# Fitting an antibody Fv to a charged helical surface

How can a binder grip a surface where acidic and basic side chains crowd around a few hydrophobic ones? A charge that complements one residue may repel its neighbour. This mostly helical site belongs to a NIPSNAP family containing protein from Desulfosarcina ovata.

Target: MITCYLRYVIDPYKIDQFEEYAKMWIPLVNKFEGTHHGYWLPYEGANNIAIALFSFPSLKAYEEYRMKIAQDEDCQKAFKFKEETRCIKSIERSFMKPLLE

Starting Fv: VH: EVQLQESGPSLVKPSQTLSLTCSVTGDSVEYDYWSWIRKFPGNKLEYMGYIASDGETKYHPSLKSRISITRDTSKNQYYLQLNSVTTEDTATYYCARFSMDYWGQGTSVTVSS VL: DIVLTQSPATLSVTPGDSVSLSCRASQSVYDFLHWYQQKSHESPRLLIKYADERQSGIPSRFSGSGSGTDFTLSINSVETEDFGMYFCQQGSSPPFTFGGGTKLEIK

Structure prediction before any mutation:
């Protein structure tokens, strides 16, 4: 089990668009046998940072997910929405080992 | 470590069928997606198609009537068959994992009388 | 078919120079743009996947940027082993396509 950690730098004037984008991905990650743990949005402090966590059984499973989403019609709607809104300035991606006990 | 190796004839006559084998070690042909790519004289690369883990295939539209990609999971191999070849099919042929992080060494195929 | 146009066709540099290679797509490929290196008599080698993600084992002097239609591969302080052909490839829309390549050669 590995967890993908995403740190988004978002446009603070487009947080509503980022929320709409994030809602698209929760079911899409699950569609490709990932487990989406949710998003953490700005509340107090920095107004432009969001975090997401999702897990796959292995890095190979994550790589398969990245390849498959390119061709999926629902994922393409999300890519288009991201491109049109420009709500995300950058993404930092890290893979972590969960420690849950 | 994943390794791929192409094998097959280096010379094929026009109108015949080109048949190539990719032998895979260090990974399972059954549980991944596998591609064929070719490089023409003049450094032009073409993605020919792939076979998915469920056995479904996708082909370049210009090749769809002549190409077949198949596999034998018991031998851990997958295959390219290209029918009715012409001199325009002269190229170096590569097998590669679908993510294209591992490639074979390539096999040069000349189509000539 | 999505056409990928690479420029320049040839780039002559001295080791130690920093360089940028361009790939432009005829329509948006989002982030599904990958970069490969191919040296003489070798197979292509994946350098950058998904526009900006460096493949495992690739030196940090290689980086990628861009999205949509305009993409750049950057090599900070070129080394002698870096000379060869560089290709971009889109994996967004079948048929998947490659650019025509940029030759990086010693000046």
């Amino acid at each position: 089990m590995i967890t993908c950690y995403l740190r988004y730098v978002i446009d603070p004037y487009k947080i509503d668009q980022f929320e709409e984008y994030a809602k698209m991905w929760i079911p899409l990650v699950n569609k490709f046998e990932g487990t989406h743990h949710g998003y953490w949005l700005p509340y107090e402090g920095a107004n432009n940072i969001a975090i997401a966590l999702f897990s796959f059984p292995s890095l190979k499973a994550y790589e398969e997910y990245r390849m498959k989403i390119a061709q999926d019609e629902d994922c393409q709607k999300a890519f288009k929405f991201k491109e049109e809104t420009r709500c995300i300035k950058s993404i930092e991606r890290s893979f972590m080992k969960p420690l849950l006990e | 470590e994943v390794q791929l190796q192409e094998s097959g004839p280096s010379l094929v006559k026009p109108s015949q069928t080109l048949s190539l084998t990719c032998s895979v070690t260090g990974d399972s042909v059954e549980y991944d997606y596998w591609s064929w790519i070719r490089k023409f004289p003049g450094n032009k690369l073409e993605y020919m198609g792939y076979i998915a883990s469920d056995g479904e295939t996708k082909y370049h539209p210009s090749l769809k009537s002549r190409i077949s990609i198949t596999r034998d999971t018991s031998k851990n191999q997958y295959y390219l068959q290209l029918n009715s070849v012409t001199t325009e099919d002269t190229a170096t042929y590569y097998c590669a994992r679908f993510s294209m992080d591992y490639w074979g060494q390539g096999t040069s195929v000349t189509v000539s009388s | 078919d999505i056409v990928l146009t690479q420029s320049p066709a040839t780039l002559s540099v001295t080791p130690g120079d920093s360089v940028s290679l361009s790939c432009r797509a005829s329509q948006s490929v989002y982030d599904f743009l990958h970069w490969y290196q191919q040296k003489s008599h070798e197979s292509p080698r994946l350098l950058i996947k998904y526009a900006d993600e460096r493949q495992s084992g690739i030196p940090s002097r290689f980086s990628g940027s861009g999205s949509g239609t305009d993409f750049t591969l950057s090599i900070n302080s070129v080394e002698t082993e870096d000379f060869g052909m560089y290709f971009c490839q889109q994996g967004s829309s079948p048929p998947f396509t490659f650019g025509g390549g940029t030759k990086l050669e010693i000046k």

All structures and binding outcomes here are computed predictions, not measurements. Numbering is sequential along each chain. Binder residues carry VH or VL, and the rest belong to the target.

## CDR-H3 and the surrounding loops

Trial 1 makes VH M100P, and my read is a probable gain in affinity. Neither side chain at this CDR-H3 position holds a target contact. Elsewhere, VL Lys49 gains a salt bridge to Glu63 and VH Asp32 a backbone hydrogen bond with Glu64, while VL Gly91 loses one with Gln71. Proline may act indirectly by restricting the loop. This design becomes the current lead.

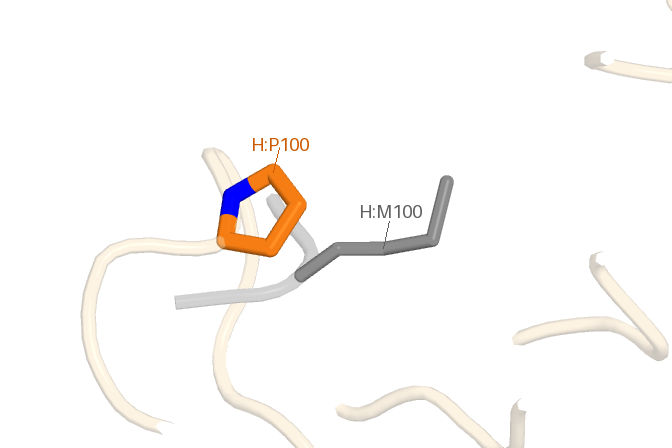
VH M100P, with no target residue near enough to draw; close-ups show old side chains in gray, new ones in orange and target residues in blue. The close-ups each come from a single predicted structure, whose polar contacts are dashed; a bond that most other predictions lack is treated as absent in the text.

Trial 2 combines VH Y50I and VH F98W, and is predicted to underperform the current lead. VH position 50, in CDR-H2, has no steady contact either way. Tryptophan rests on Met67 as phenylalanine does, so the larger ring finds no new partner, and the VL Lys49 salt bridge disappears. Neither mutation stays.

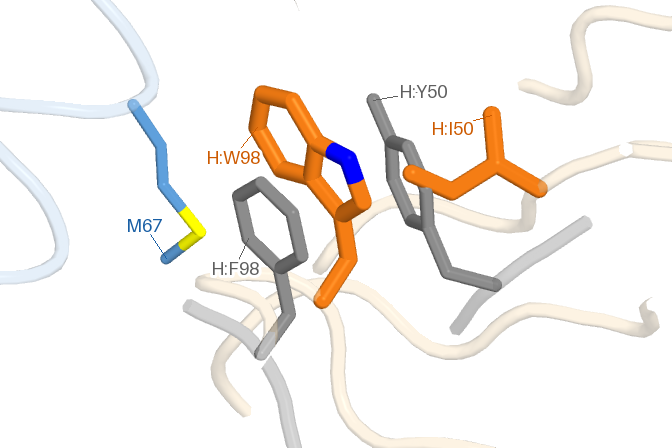
VH Y50I and VH F98W, with Met67.

Trial 3 introduces VL Y30N and VL D31E in CDR-L1, loosening modelled binding. VL Tyr30 lies against Phe79, Lys80 and Glu83; asparagine keeps Phe79 and hydrogen-bonds to Glu83 but loses Lys80. VL Glu31 adds a salt bridge with Arg66 to the one with Lys82. The polar gains may not repay the lost ring, and both mutations are dropped.

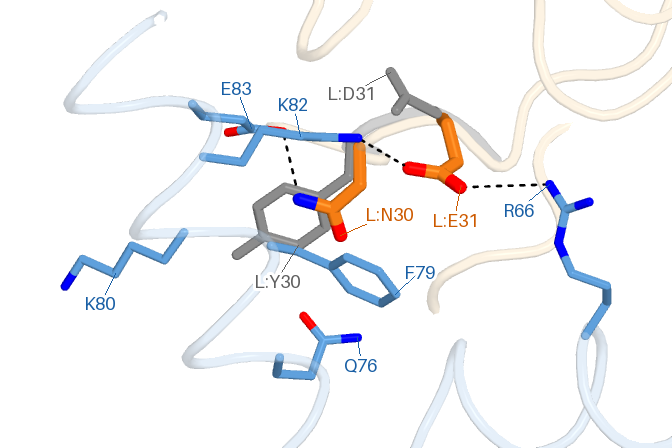
VL Y30N and VL D31E, with Arg66, Phe79, Lys80, Lys82 and Glu83.

Trial 4 puts VH Y31F and VH Y33K into CDR-H1, and the binder plausibly binds far worse. VH position 31 only grazes the target with either ring. VH Tyr33 rests on Met67, which lysine scarcely reaches, and the VH Asp32 bond with Glu64 goes. Lost hydrophobic cover is a possible cause. The current lead stands.

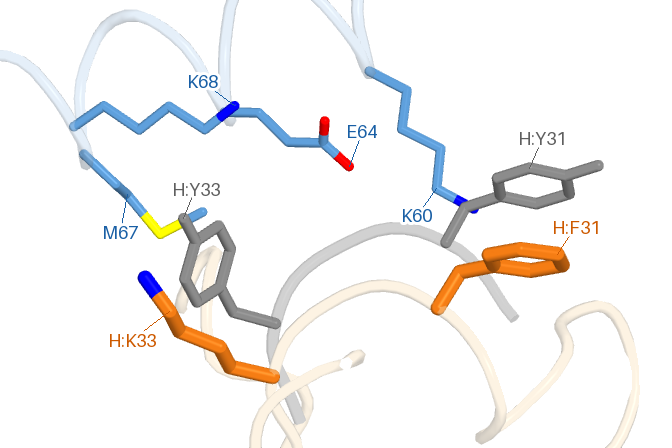
VH Y31F and VH Y33K, with Lys60, Glu64, Met67 and Lys68.

## VH position 98 and the helix around Glu63

Trial 5 pairs VH F98H with VL D31N, and predicted affinity rises. Histidine keeps the Met67 contact, adds packing against Glu63 and hydrogen-bonds to that residue's backbone, a good use of a polar ring. VL Asn31 gives up the Lys82 salt bridge, and VH Asp32 loses its bond with Glu64. Both mutations enter the current lead.

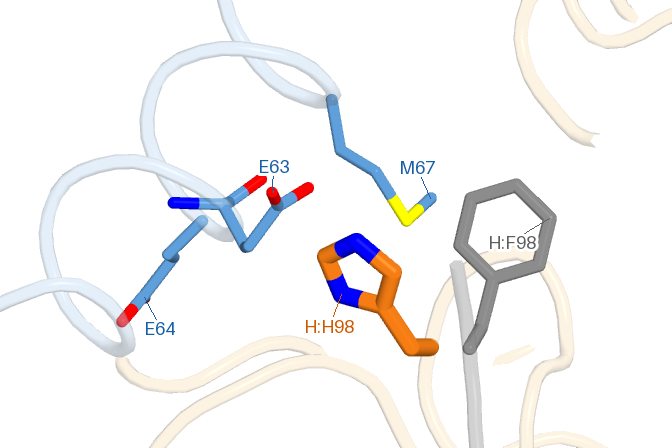
VH F98H, with Glu63, Glu64 and Met67.

Trial 6 makes the reversion VH H98F, and computed binding is sharply reduced. Phenylalanine keeps Met67 but loses both interactions with Glu63. Around Gln71, backbone hydrogen bonds from VL Gly91 and VL Ser92 replace a bond from VH Tyr50. This single change shows that histidine matters in this setting, and it stays.

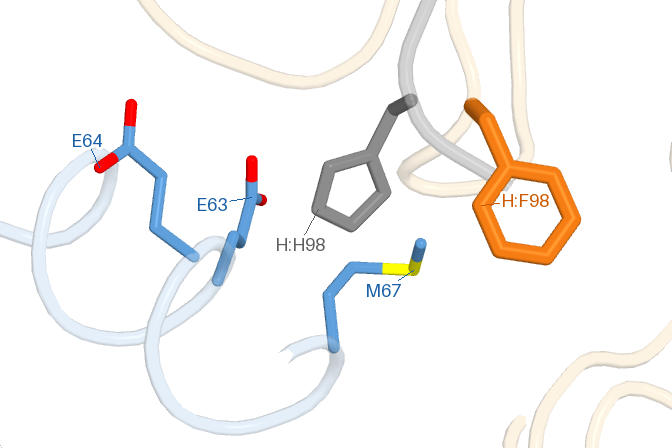
VH H98F, with Glu63, Glu64 and Met67.

Trial 7 makes VH D32G together with VH H98F, and I expect a gain in affinity. Glycine surrenders a salt bridge with Lys60, yet VH Phe98 now spreads across Lys60, Glu63, Glu64 and Met67. VH Asp27 settles against Lys60, and VH Ser28 and VH Tyr31 form backbone hydrogen bonds with it.

Only the glycine separates this design from trial 6, so it accounts for the turnaround. Removing an acid near Glu64 and freeing the backbone may let the loops sit closer. The current lead takes both mutations.

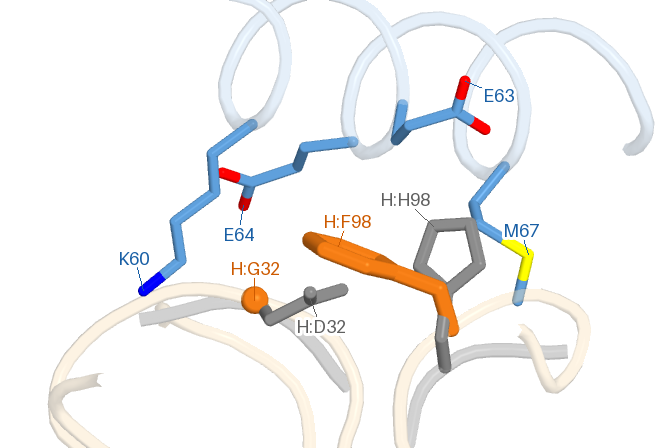
VH D32G and VH H98F, with Lys60, Glu63, Glu64 and Met67.

## VH position 33 and the patch around Met67

Trial 8 combines VH Y33N and VL Y30D, and is predicted to fall far short of the current lead. VH Tyr33 now spans Glu64, Met67 and Lys68, whereas asparagine reaches only Met67. VL Asp30 keeps Phe79 and gains a Lys82 salt bridge but leaves Lys80 and Glu83. Both short side chains cover less surface, which may explain the drop. Neither is kept.

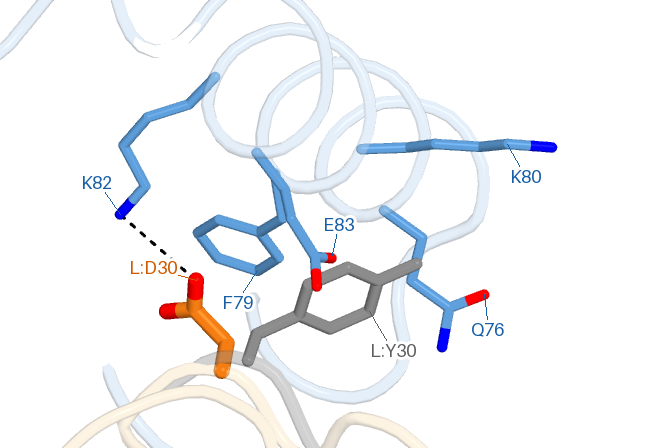
VL Y30D, with Phe79, Lys80, Lys82 and Glu83.

Trial 9 introduces VH Y33T and VH Y50V, greatly loosening modelled binding. Threonine retains only Met67, and VH position 50 has no steady contact before or after. VH Phe98 also loses Lys60 and Glu63, suggesting that one or both tyrosines help seat it. Both tyrosines stay.

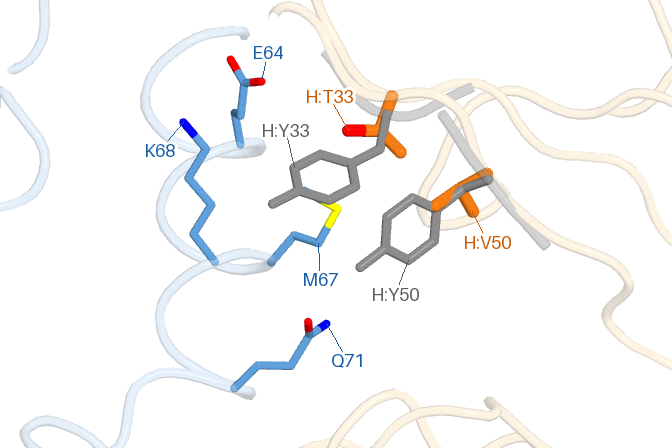
VH Y33T and VH Y50V, with Glu64, Met67, Lys68 and Gln71.

Trial 10 tests VH Y33F with VH S53D, and the binder plausibly binds much worse. Phenylalanine holds Met67 and Lys68 but not Glu64. In CDR-H2, aspartate trades the serine's hydrogen bond with Glu64 for a salt bridge with Lys68, and CDR-H1 loses its packing and backbone bonds at Lys60. An acid so near Glu64 may displace the loops. The pair is discarded.

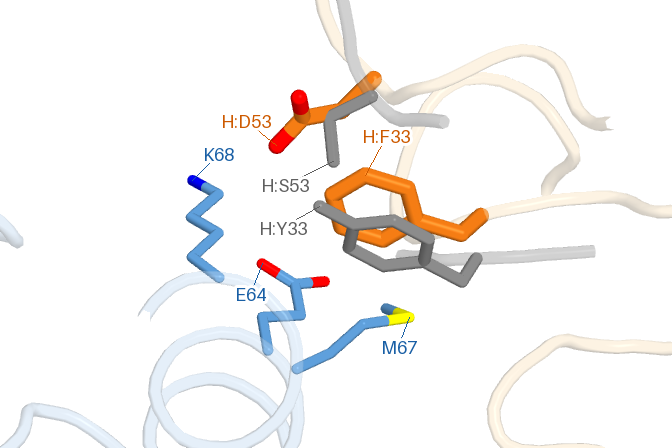
VH Y33F and VH S53D, with Glu64, Met67 and Lys68.

Trial 11 pairs VH Y33F with VH F98E, and predicted affinity falls. Here VH Phe33 keeps all the tyrosine's packing partners, while VH Glu98 only brushes Lys60, Glu64 and Met67. Replacing a ring with an acid beside Glu63 and Glu64 is the likelier cause, though the missing hydroxyl may contribute. The current lead stands.

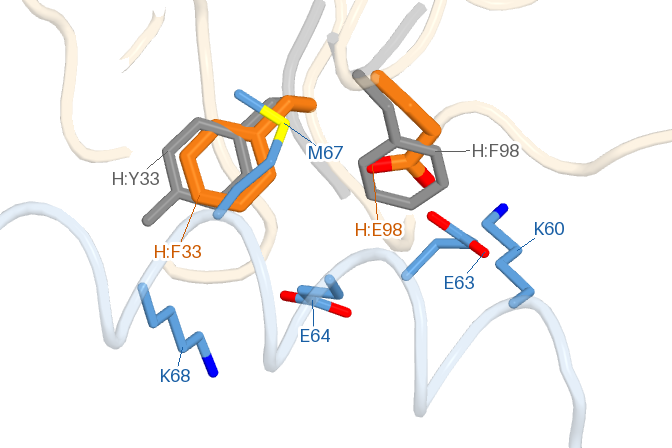
VH Y33F and VH F98E, with Lys60, Glu63, Glu64, Met67 and Lys68.

## Across the site, from Lys60 to Arg93

Trial 12 makes VH S28G in CDR-H1, and computed binding is essentially unaltered. The backbone hydrogen bond with Lys60 survives, suggesting that it needs no serine side chain. VH Tyr31 gains packing against Lys60, Ala61 and Glu64 without evident benefit. The current lead keeps serine.

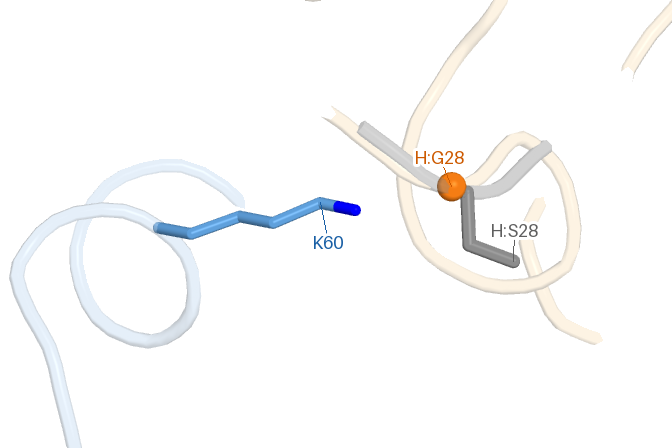
VH S28G, with Lys60.

Trial 13 combines VH F98L and VL P94F, and my read is probably no real difference. Leucine loses Lys60 but still covers Glu63, Glu64 and Met67, so an aliphatic side chain seems workable here. In CDR-L3, phenylalanine only skims Gln71, against which the proline rests. Neither mutation is adopted.

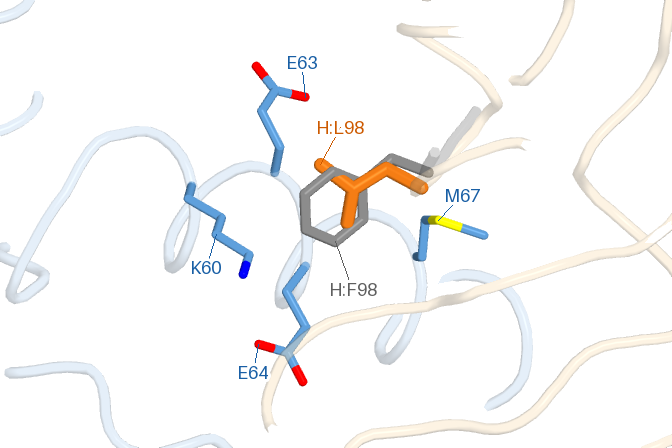
VH F98L, with Lys60, Glu63, Glu64 and Met67.

Trial 14 introduces VL Y30N and VL E53S, and is predicted to underperform the current lead badly. The mutations remove the ring lying on Phe79, Lys80 and Glu83, and the CDR-L2 carboxylate bridging Arg66 and Arg93. The variant has no reliable modelled placement, so its contacts are unknown and either loss could be responsible. Both are dropped.

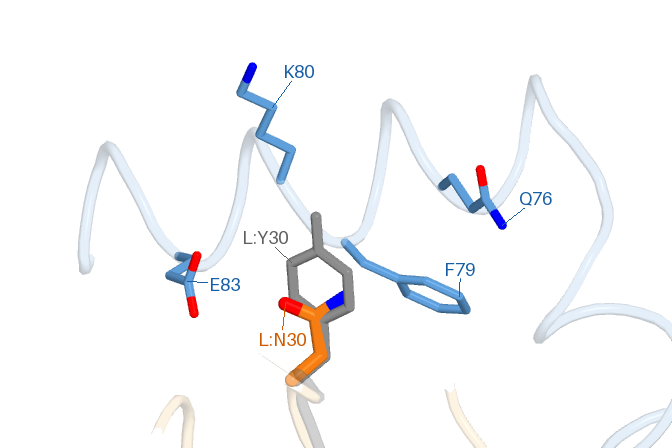
VL Y30N, with the variant laid onto the earlier design's pose beside Phe79, Lys80 and Glu83.

Trial 15 makes VH Y33R and VL P94T, greatly loosening modelled binding. Arginine keeps Met67 but loses Glu64 and Lys68, and threonine makes only glancing contact with Gln71. VL Glu53 also stops packing against Arg93. A flexible cation near Lys68 may be a poor substitute for a ring. Neither mutation is kept.

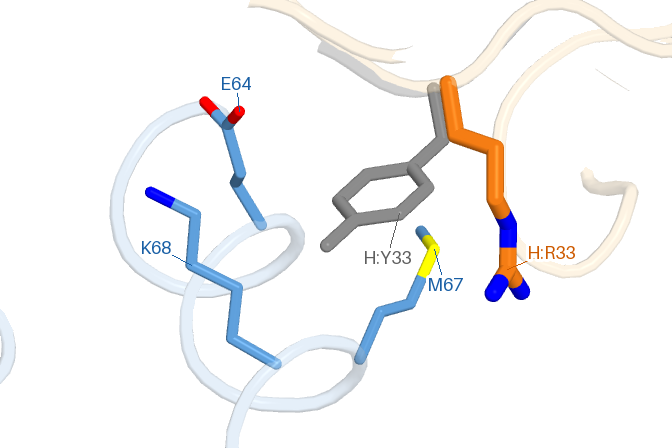
VH Y33R, with Glu64, Met67 and Lys68.

## What the target wants

The best design comes from trial 7 and is predicted to bind far better than the start, with a confidently modelled interface. It carries VH D32G, VH M100P and VL D31N, with phenylalanine restored at VH position 98.

Final Fv: VH: EVQLQESGPSLVKPSQTLSLTCSVTGDSVEYGYWSWIRKFPGNKLEYMGYIASDGETKYHPSLKSRISITRDTSKNQYYLQLNSVTTEDTATYYCARFSPDYWGQGTSVTVSS VL: DIVLTQSPATLSVTPGDSVSLSCRASQSVYNFLHWYQQKSHESPRLLIKYADERQSGIPSRFSGSGSGTDFTLSINSVETEDFGMYFCQQGSSPPFTFGGGTKLEIK

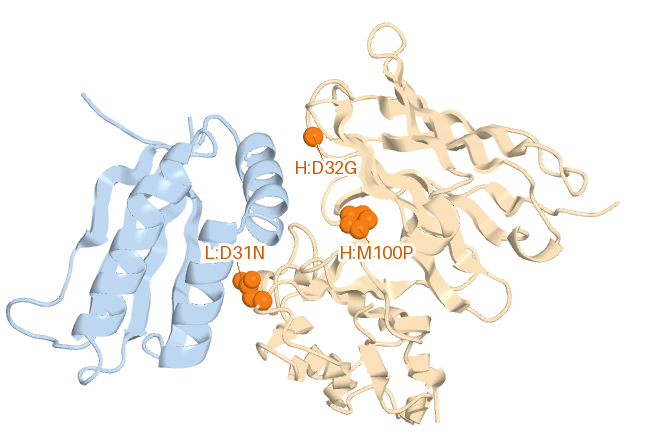
The final complex, with the target in pale blue, the binder in pale orange and side chains that differ from the start as orange spheres.

The predictions favor broad side chains lying across Met67, Phe79 and the nonpolar stems of nearby charged residues. VH Tyr33 and VL Tyr30 provide these; every variant replacing either fares worse, though always alongside another mutation. VL Phe32 also covers Phe79 and Ala70. VH position 98 depends on its setting: histidine beats phenylalanine while VH Asp32 remains, whereas phenylalanine, and perhaps leucine, works with VH Gly32. Proline is favored at VH position 100.

Around this packing, the favored design pairs VH Asp27 with Lys60, VL Lys49 with Glu63, and VL Glu53 with Arg66 and Arg93. Neutral VH Ser53 hydrogen-bonds to Glu64, and CDR-H1 holds Lys60 through backbone bonds. The predictions argue against acids near Glu63 and Glu64, short or basic side chains at VH position 33, and trading aromatic packing for extra salt bridges.